# Reshaping a Nanobody Surface for Ferrous Iron Transport Protein A

The target is ferrous iron transport protein A from a Flavobacteriaceae bacterium, and the binder is a nanobody, a single antibody domain that contacts its partner mainly through three loops, CDR1 to CDR3. Residues are numbered sequentially along each chain shown.

Target sequence: MKKLSQLKVGERATIASFEEDAVPVKLLELGCLPGNQIVLHSIAPLKDPICVELEGSQIAIRRETAVRIFVETV

Starting nanobody sequence: QVQLVESGGGSVQAGGSLRLSCVASGDTSGIKLLGWFRQAPGKEREGVAALITGSGSTYYADSVKGRFTVSLDNAKNTVYLQMNSLKPEDTALYYCAALAPVIVGSPTRRLGLYWGQGTQVTVSA

Predicted starting complex, target first:
């Protein structure tokens, strides 16, 4: 179990849980849900935001959100 | 804290329809989302459809969009999955899931999934 912020570029993981108020409704609507797979696509130069692939879409996630999302890797 | 019981699975020919039901019980006041996942033999479990309780917004996997509809009956604490135009590729064990607070050794509350036992859907060619 690690935080979404700890993935390396190209690493695939499954969202396991997140802190209750960590994920805004807009991200939930885009499929940022426990049980869904997420892939780290790229990281901005200042390490914020991160760009992930989620259900076929590329989505930017702020580091302050990413540290509160927990994932499972292989 | 949350218990989920699925029903409505079965066998159907391609092109047919089925409706799955899932009754939520226990501490249901904290449920933020109700939805459906599926797992075919030898494959990874994937999200199918979900409904966000507060906004009523829905999410669908691309593979089921336009064919499946998720809905919620708040009075019965029951989420439904209407599956139309079924294909053999839809054959899987379908799980109801609820996004709700989980018990963890953490100073902050976390949301995670509670799972039902699953109901089998089989679609023959």
């Amino acid at each position: 179990m690690k935080k979404l912020s700890q993935l390396k570029v190209g690493e695939r993981a499954t969202i396991a849980s997140f802190e209750e108020d960590a994920v805004p409704v807009k991200l939930l609507e885009l499929g940022c849900l426990p049980g869904n797979q997420i892939v780290l696509h790229s990281i901005a130069p200042l390490k914020d935001p991160i760009c992930v692939e989620l259900e076929g879409s590329q989505i930017a996630i702020r580091r302050e959100t990413a540290v509160r999302i927990f994932v499972e890797t292989v | 804290q949350v218990q989920l019981v699925e029903s409505g699975g079965g066998s159907v020919q391609a092109g047919g329809s089925l409706r799955l039901s899932c009754v939520a019980s226990g501490d249901t006041s904290g449920i933020k989302l109700l939805g459906w996942f599926r797992q075919a033999p030898g494959k990874e479990r994937e999200g199918v459809a979900a409904l966000i309780t507060g906004s009523g917004s829905t999410y669908y996997a691309d593979s089921v969009k336009g064919r499946f509809t998720v809905s919620l009956d708040n009075a019965k604490n029951t989420v439904y999955l209407q599956m139309n135009s079924l294909k053999p590729e839809d054959t899987a064990l379908y799980y109801c899931a609820a996004l709700a607070p989980v018990i963890v050794g953490s100073p902050t509350r976390r949301l995670g999934l509670y799972w039902g036992q699953g109901t089998q859907v089989t679609v023959s060619a």

Every structure and every effect on binding described here was computed from models, and none has been tested by experiment.

## 1. G54A/S57G

This variant made two replacements in CDR2 of the nanobody: glycine to alanine at position 54 and serine to glycine at position 57. It seemed that the G54A/S57G variant would bind the target more strongly than the starting design, by prediction. Both replacements were carried forward into the new parent.

The starting design had no dependable modelled placement on the target, so its old contacts cannot be described. In the variant, A54 made no lasting contact, while G57 lay lightly against the target's E29. Such slender contacts do not explain the gain, and because the replacements came together, neither can be given the credit.

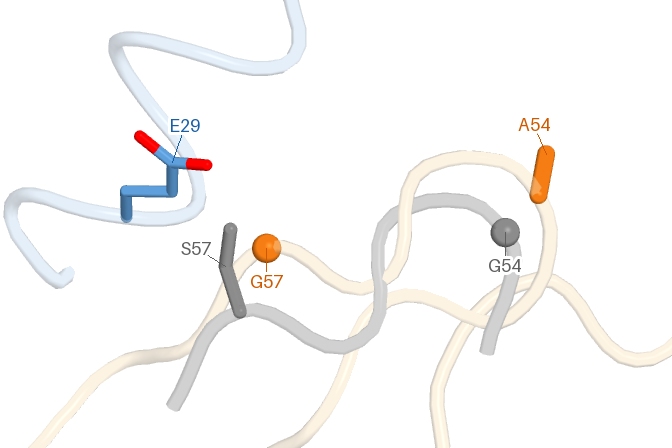
Close-up of G54A and S57G, with the old side chains in gray, the new ones in orange and the target's E29 in blue. Dashes in these pictures mark polar contacts in a single prediction; the text counts only contacts that most of the models share.

## 2. I52L/R110K

Here isoleucine became leucine at position 52 in CDR2, and arginine became lysine at position 110 in CDR3. As far as binding the target went, I52L/R110K was predicted to be severely detrimental, and the parent was kept.

In the parent, I52 lay against the target's V25, L28 and E29, and R110 covered two target aromatics, F18 and F70. The variant had no trustworthy modelled pose, so its new contacts are unknown. Lysine keeps arginine's positive charge but lacks its broad, flat end group, which may suit aromatic rings better. Still, the pair was tested together, and the loss cannot be assigned to either replacement from this result.

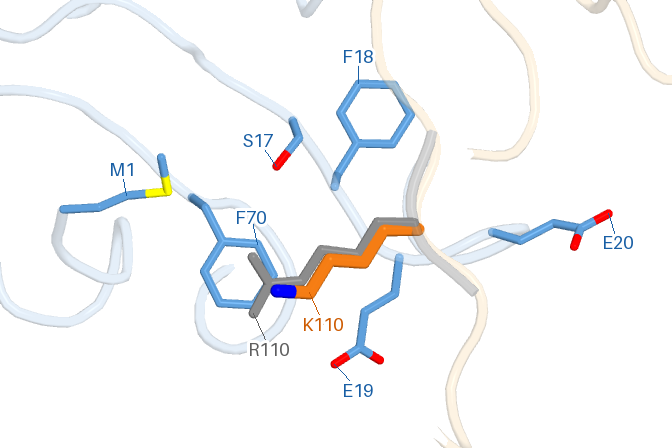
Close-up of R110K, with the target's M1, S17, F18, E19, E20 and F70.

## 3. T58S/L111Q

Threonine became serine at position 58 in CDR2, and leucine became glutamine at position 111 in CDR3. Under the T58S/L111Q variant, interaction with the target was predicted to be disfavoured, and the parent stood.

T58 had only grazed the target's E29. L111 had done more: its side chain nestled against the target's F18 and E20, while its backbone hydrogen-bonded to the backbone of F18. No reliable placement was available for the variant. A plausible inference is that polar glutamine was a poor substitute for greasy leucine beside F18, although the accompanying T58S prevents a firm assignment.

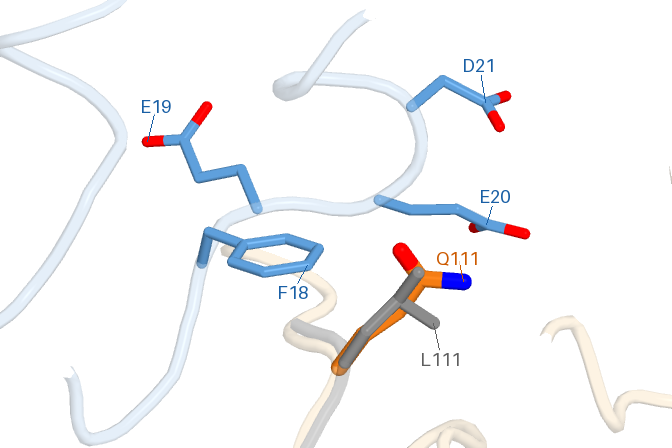
Close-up of L111Q, with the target's F18, E19, E20 and D21.

## 4. L111Y

This variant placed tyrosine, a larger aromatic residue, at position 111 in CDR3. It seemed that the L111Y variant would bind the target less strongly than the parent, by prediction, so leucine was retained.

The listed contacts at this position were unchanged: Y111 still lay against the target's F18 and E20, and the backbone hydrogen bond to F18 survived. Elsewhere, the binder's K32 even gained a salt bridge with the target's D21. The contacts therefore do not account for the loss. One possibility is that tyrosine's extra bulk was harder to accommodate than leucine.

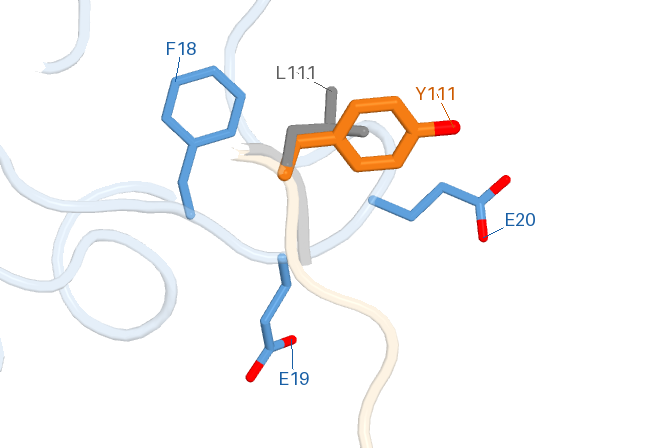
Close-up of L111Y, with the target's F18, E19 and E20.

## 5. G30R

Glycine 30, in CDR1, was replaced by arginine, exchanging the smallest residue for a long, positively charged one. As far as binding the target went, G30R was predicted to be neutral, and the parent was not changed.

G30 had made no lasting contact with the target. R30 formed a salt bridge with the target's E20, a sensible pairing of opposite charges, yet this brought no computed advantage. The new attraction may have been offset by the cost of ordering a long, flexible side chain at the surface.

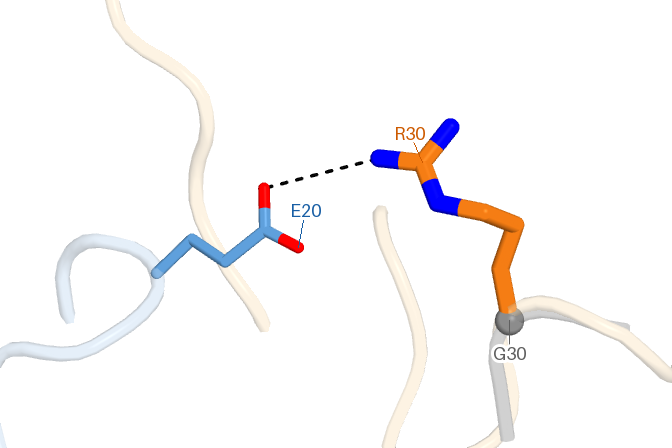
Close-up of G30R, with the target's E20.

## 6. I52L/L111K

Two positions were replaced together: I52 in CDR2 by leucine, and L111 in CDR3 by lysine. Under the I52L/L111K variant, interaction with the target was predicted to be strongly disfavoured, and the parent remained in place.

The parent's I52 met V25, L28 and E29 of the target, while its L111 covered F18 and E20 and held the backbone hydrogen bond to F18. The variant's own pose was not dependable, so what replaced these contacts is unknown. Lysine could in principle attract E20, but its charged end would be ill suited to greasy F18. How much each replacement contributed cannot be separated here.

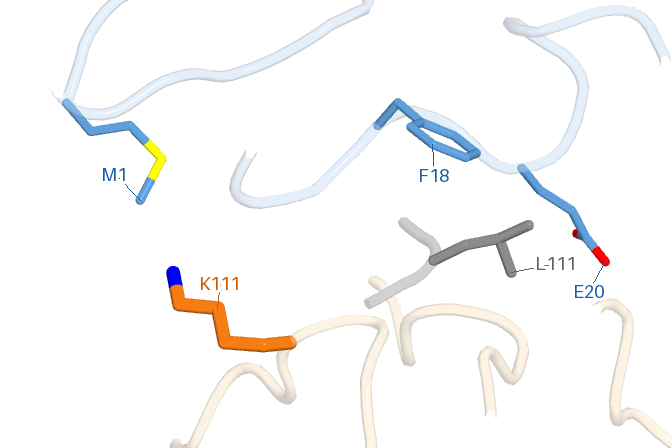
Close-up of L111K, with the variant laid onto the earlier design's pose and the target's M1, F18 and E20 drawn.

## 7. L113R

Near the end of CDR3, leucine 113 was replaced by arginine. It seemed that the L113R variant would bind the target far less strongly than the parent, by prediction, and it was not adopted.

L113 had rested against the target's P34, one nonpolar surface meeting another. The variant offered no reliable pose from which to read the contacts of R113. The likely reason for the loss is that a charged side chain replaced a greasy one at a nonpolar contact. Since this was the only replacement, the predicted penalty belongs to L113R itself.

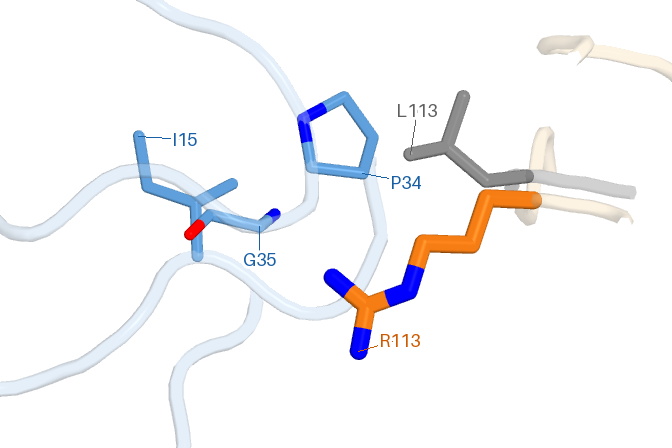
Close-up of L113R, with the target's I15, P34 and G35.

## 8. I52L

This variant tested leucine at position 52 in CDR2 by itself. As far as binding the target went, I52L was predicted to be detrimental, and isoleucine stayed in the parent.

I52 had filled a patch formed by the target's V25, L28 and E29. Leucine is equally greasy and has the same number of atoms, but branches at a different point, so the inference is that side-chain shape mattered here as well as greasiness. The variant lacked a dependable pose, leaving that idea unconfirmed. The result does show that I52L carried a predicted cost of its own, and so probably contributed to the losses of the two earlier pairs that contained it.

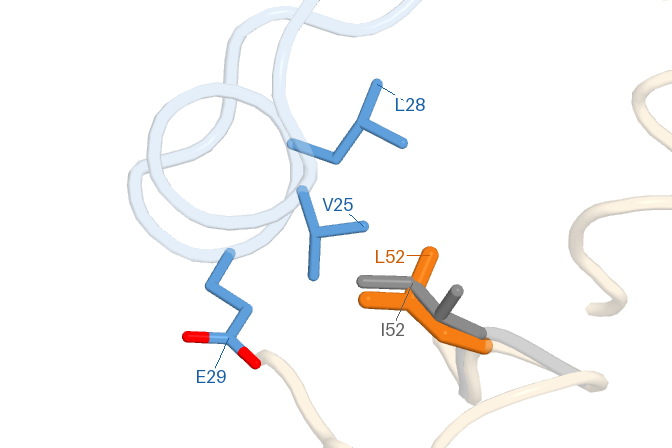
Close-up of I52L, with the target's V25, L28 and E29.

## 9. Y59R

Tyrosine 59, in CDR2, was replaced by arginine. Under the Y59R variant, interaction with the target was predicted to be disfavoured, and the parent kept its tyrosine.

Y59 had touched the target's E29, L30, G31, L33 and E55, with a hydrogen bond to E55. R59 gained a salt bridge with E55 and a hydrogen bond to the backbone of E29, but kept its packing only against E29 and G31. Elsewhere, the binder's L33 came to rest on the target's L33 and the binder's S55 hydrogen-bonded to E29, while the backbone hydrogen bond from the binder's G47 to the target's N36 disappeared. The balance suggests that the polar gains did not repay the loss of tyrosine's aromatic surface against L30 and L33.

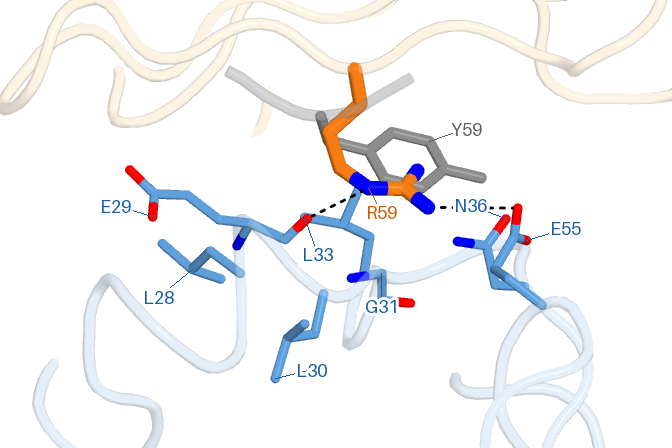
Close-up of Y59R, with the target's L28, E29, L30, G31, L33, N36 and E55.

## 10. S55D

Serine 55, in CDR2, was replaced by aspartate, which is negatively charged. It seemed that the S55D variant would bind the target less strongly than the parent, by prediction, and serine was retained.

Both S55 and D55 only skimmed the target's V25. Away from the replacement, the binder's E44 lost its hydrogen bond to the target's Q37. Setting a charge beside nonpolar valine is a reasonable explanation for the loss, though the contact was slight in both cases.

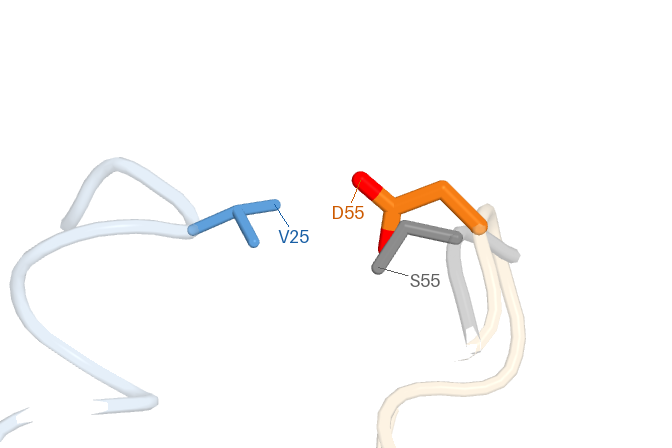
Close-up of S55D, with the target's V25.

## 11. T28I

Threonine 28, in CDR1, was replaced by isoleucine, turning a partly polar side chain into a greasy one. As far as binding the target went, T28I was predicted to be neutral, and the parent was left as it was.

Neither T28 nor I28 held a lasting contact with the target, which fits the absence of a clear effect. The model did lose the packing of the binder's T108 against the target's E19, but this change brought no noticeable penalty.

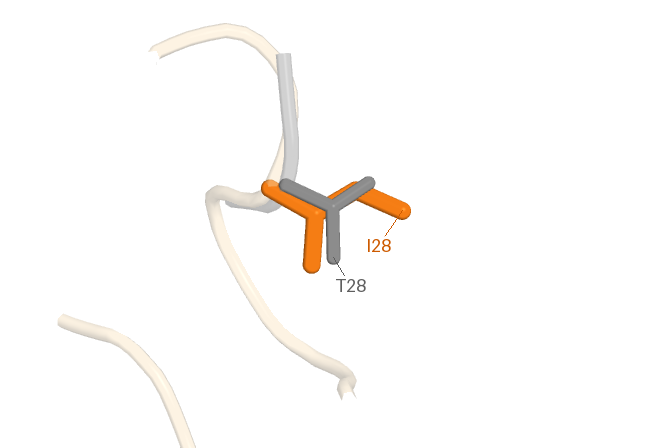
Close-up of T28I, where no target residue is close enough to be drawn.

## 12. G57S

This variant returned position 57 in CDR2 from glycine to the serine of the starting design, leaving A54 in place. Under the G57S variant, interaction with the target was predicted to be disfavoured, and the parent kept G57.

G57 had lain lightly against the target's E29, whereas S57 had no dependable modelled placement. Glycine may be preferred because it has no side chain to accommodate. The comparison supports G57 as a useful part of the first variant, at least alongside A54. It says nothing about what G54A did alone.

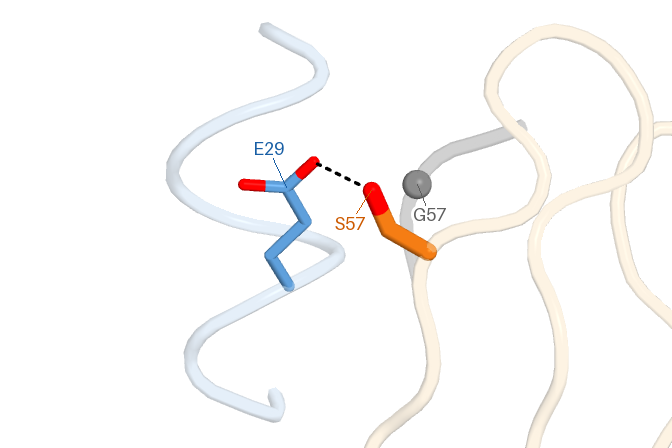
Close-up of G57S, with the target's E29.

## 13. L33A

Leucine 33 of the binder, in CDR1, was replaced by alanine, a much smaller residue. It seemed that the L33A variant would bind the target far more strongly than the parent, by prediction. L33A was carried forward, joining G54A and S57G.

Before and after, the binder's residue 33 made only a marginal contact with the target's own L33. Around it, the binder's S55 gained a hydrogen bond to E29, but G47 lost its backbone hydrogen bond to N36, Y59 no longer packed on E29, and D62 came near E55, which has the same negative charge. These mixed changes do not explain so large a gain. Trimming the side chain may have relieved crowding and let the surrounding loops settle better.

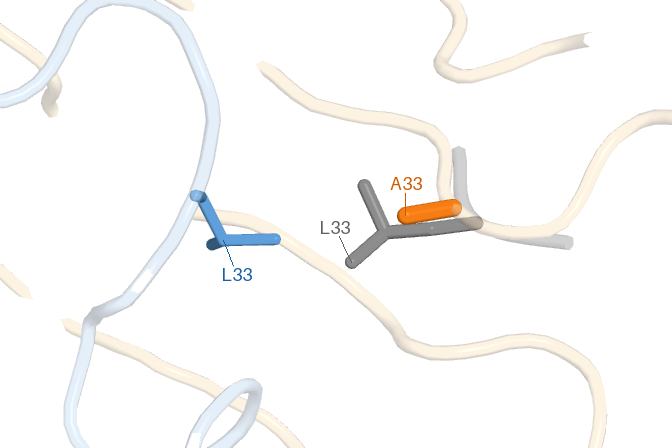
Close-up of L33A, with the target's L33.

## 14. G30R

Arginine was again placed at position 30 in CDR1, now in the parent carrying A33. As far as binding the target went, G30R was predicted to be neutral, and glycine stayed.

Neither G30 nor R30 held a lasting contact with the target. The salt bridge with E20 seen in the earlier background was absent this time, yet the verdict was the same. Position 30 thus appeared tolerant, with little to gain from the added charge.

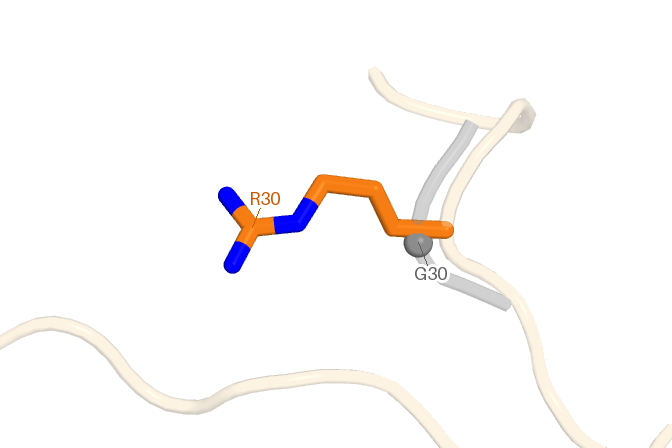
Close-up of G30R, where no target residue is close enough to be drawn.

## 15. V102I

Valine 102, in CDR3, was replaced by isoleucine, which is one carbon larger. Under the V102I variant, interaction with the target was predicted to be favoured, and the replacement was carried forward.

V102 had made no lasting contact, while I102 just reached the target's S17. The extra carbon may have helped it do so, but this faint touch is only a partial explanation for the improvement.

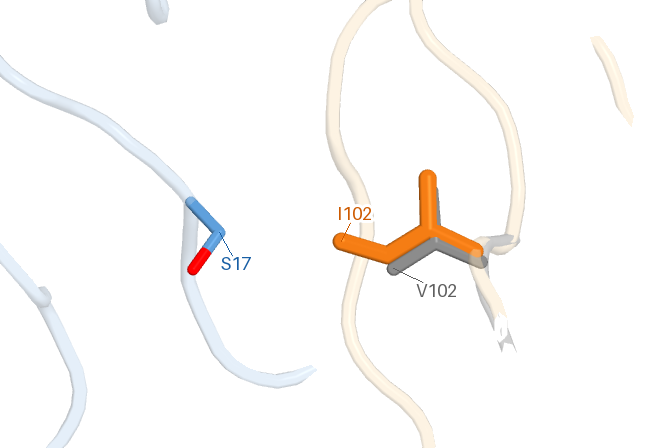
Close-up of V102I, with the target's S17.

## 16. T28I

Isoleucine was tried once more at position 28 in CDR1, in the parent now carrying I102. It seemed that the T28I variant would bind the target about as strongly as the parent, by prediction, so threonine remained.

As before, neither side chain made a lasting contact with the target. A position so removed from the interface would be expected to have little direct influence.

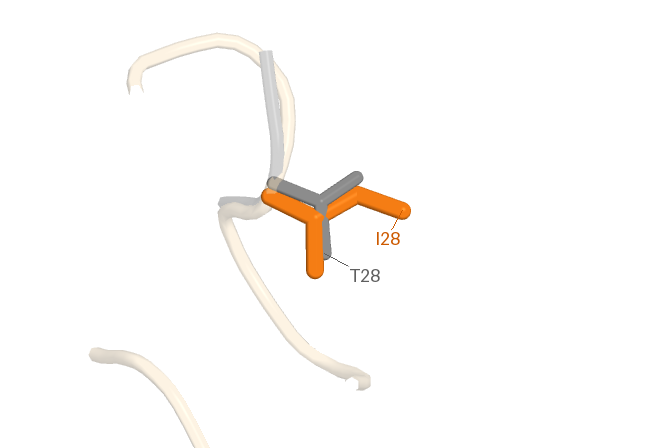
Close-up of T28I, where no target residue is close enough to be drawn.

## The final design and its lessons

The overall best was the V102I variant, which combined L33A, G54A, S57G and V102I. It was predicted to bind far more strongly than the starting design.

Final nanobody sequence: QVQLVESGGGSVQAGGSLRLSCVASGDTSGIKALGWFRQAPGKEREGVAALITASGGTYYADSVKGRFTVSLDNAKNTVYLQMNSLKPEDTALYYCAALAPIIVGSPTRRLGLYWGQGTQVTVSA

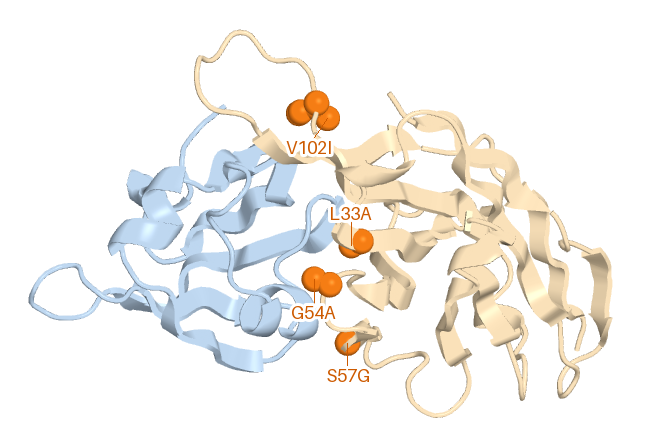
The whole final complex, with the target in pale blue, the binder in pale orange and the side chains that differ from the start shown as orange spheres.

The predictions favor a binder whose CDR3 covers the target's F18 and P34 with greasy side chains. In the final model, L111 packs on F18 and E20, L99 on F18 and P34, and L113 on P34. Leucine is the safest choice at 111: tyrosine was worse alone, and glutamine and lysine were worse in pairs. At 113, arginine should be avoided. Beside these leucines, R110 spans F18 and F70, and R109 pairs with acidic E20. Arginine looks preferable to lysine at 110, but that replacement was tested only alongside the harmful I52L.

CDR2 needs a close fit. Isoleucine suits position 52, against L28 and E29, and tyrosine suits position 59, where its aromatic surface meets L30, G31, L33 and E55. A salt bridge to E55 did not compensate for losing that tyrosine. Small residues are favored at 55 and 57: S55 hydrogen-bonds to E29, aspartate there was worse, and G57 outperformed serine. The separate value of G54A remains unknown.

Several other contacts, including those of F37, E44, L99, T108 and R109, were never tested by replacement, so their importance is inferred from the model alone. In CDR1, a small alanine at 33 was strongly favored, while positions 28 and 30 tolerated change without benefit. The broader lesson is to preserve well-fitted greasy contacts, relieve bulk where contact is marginal, and not assume that an added charge or salt bridge will improve binding.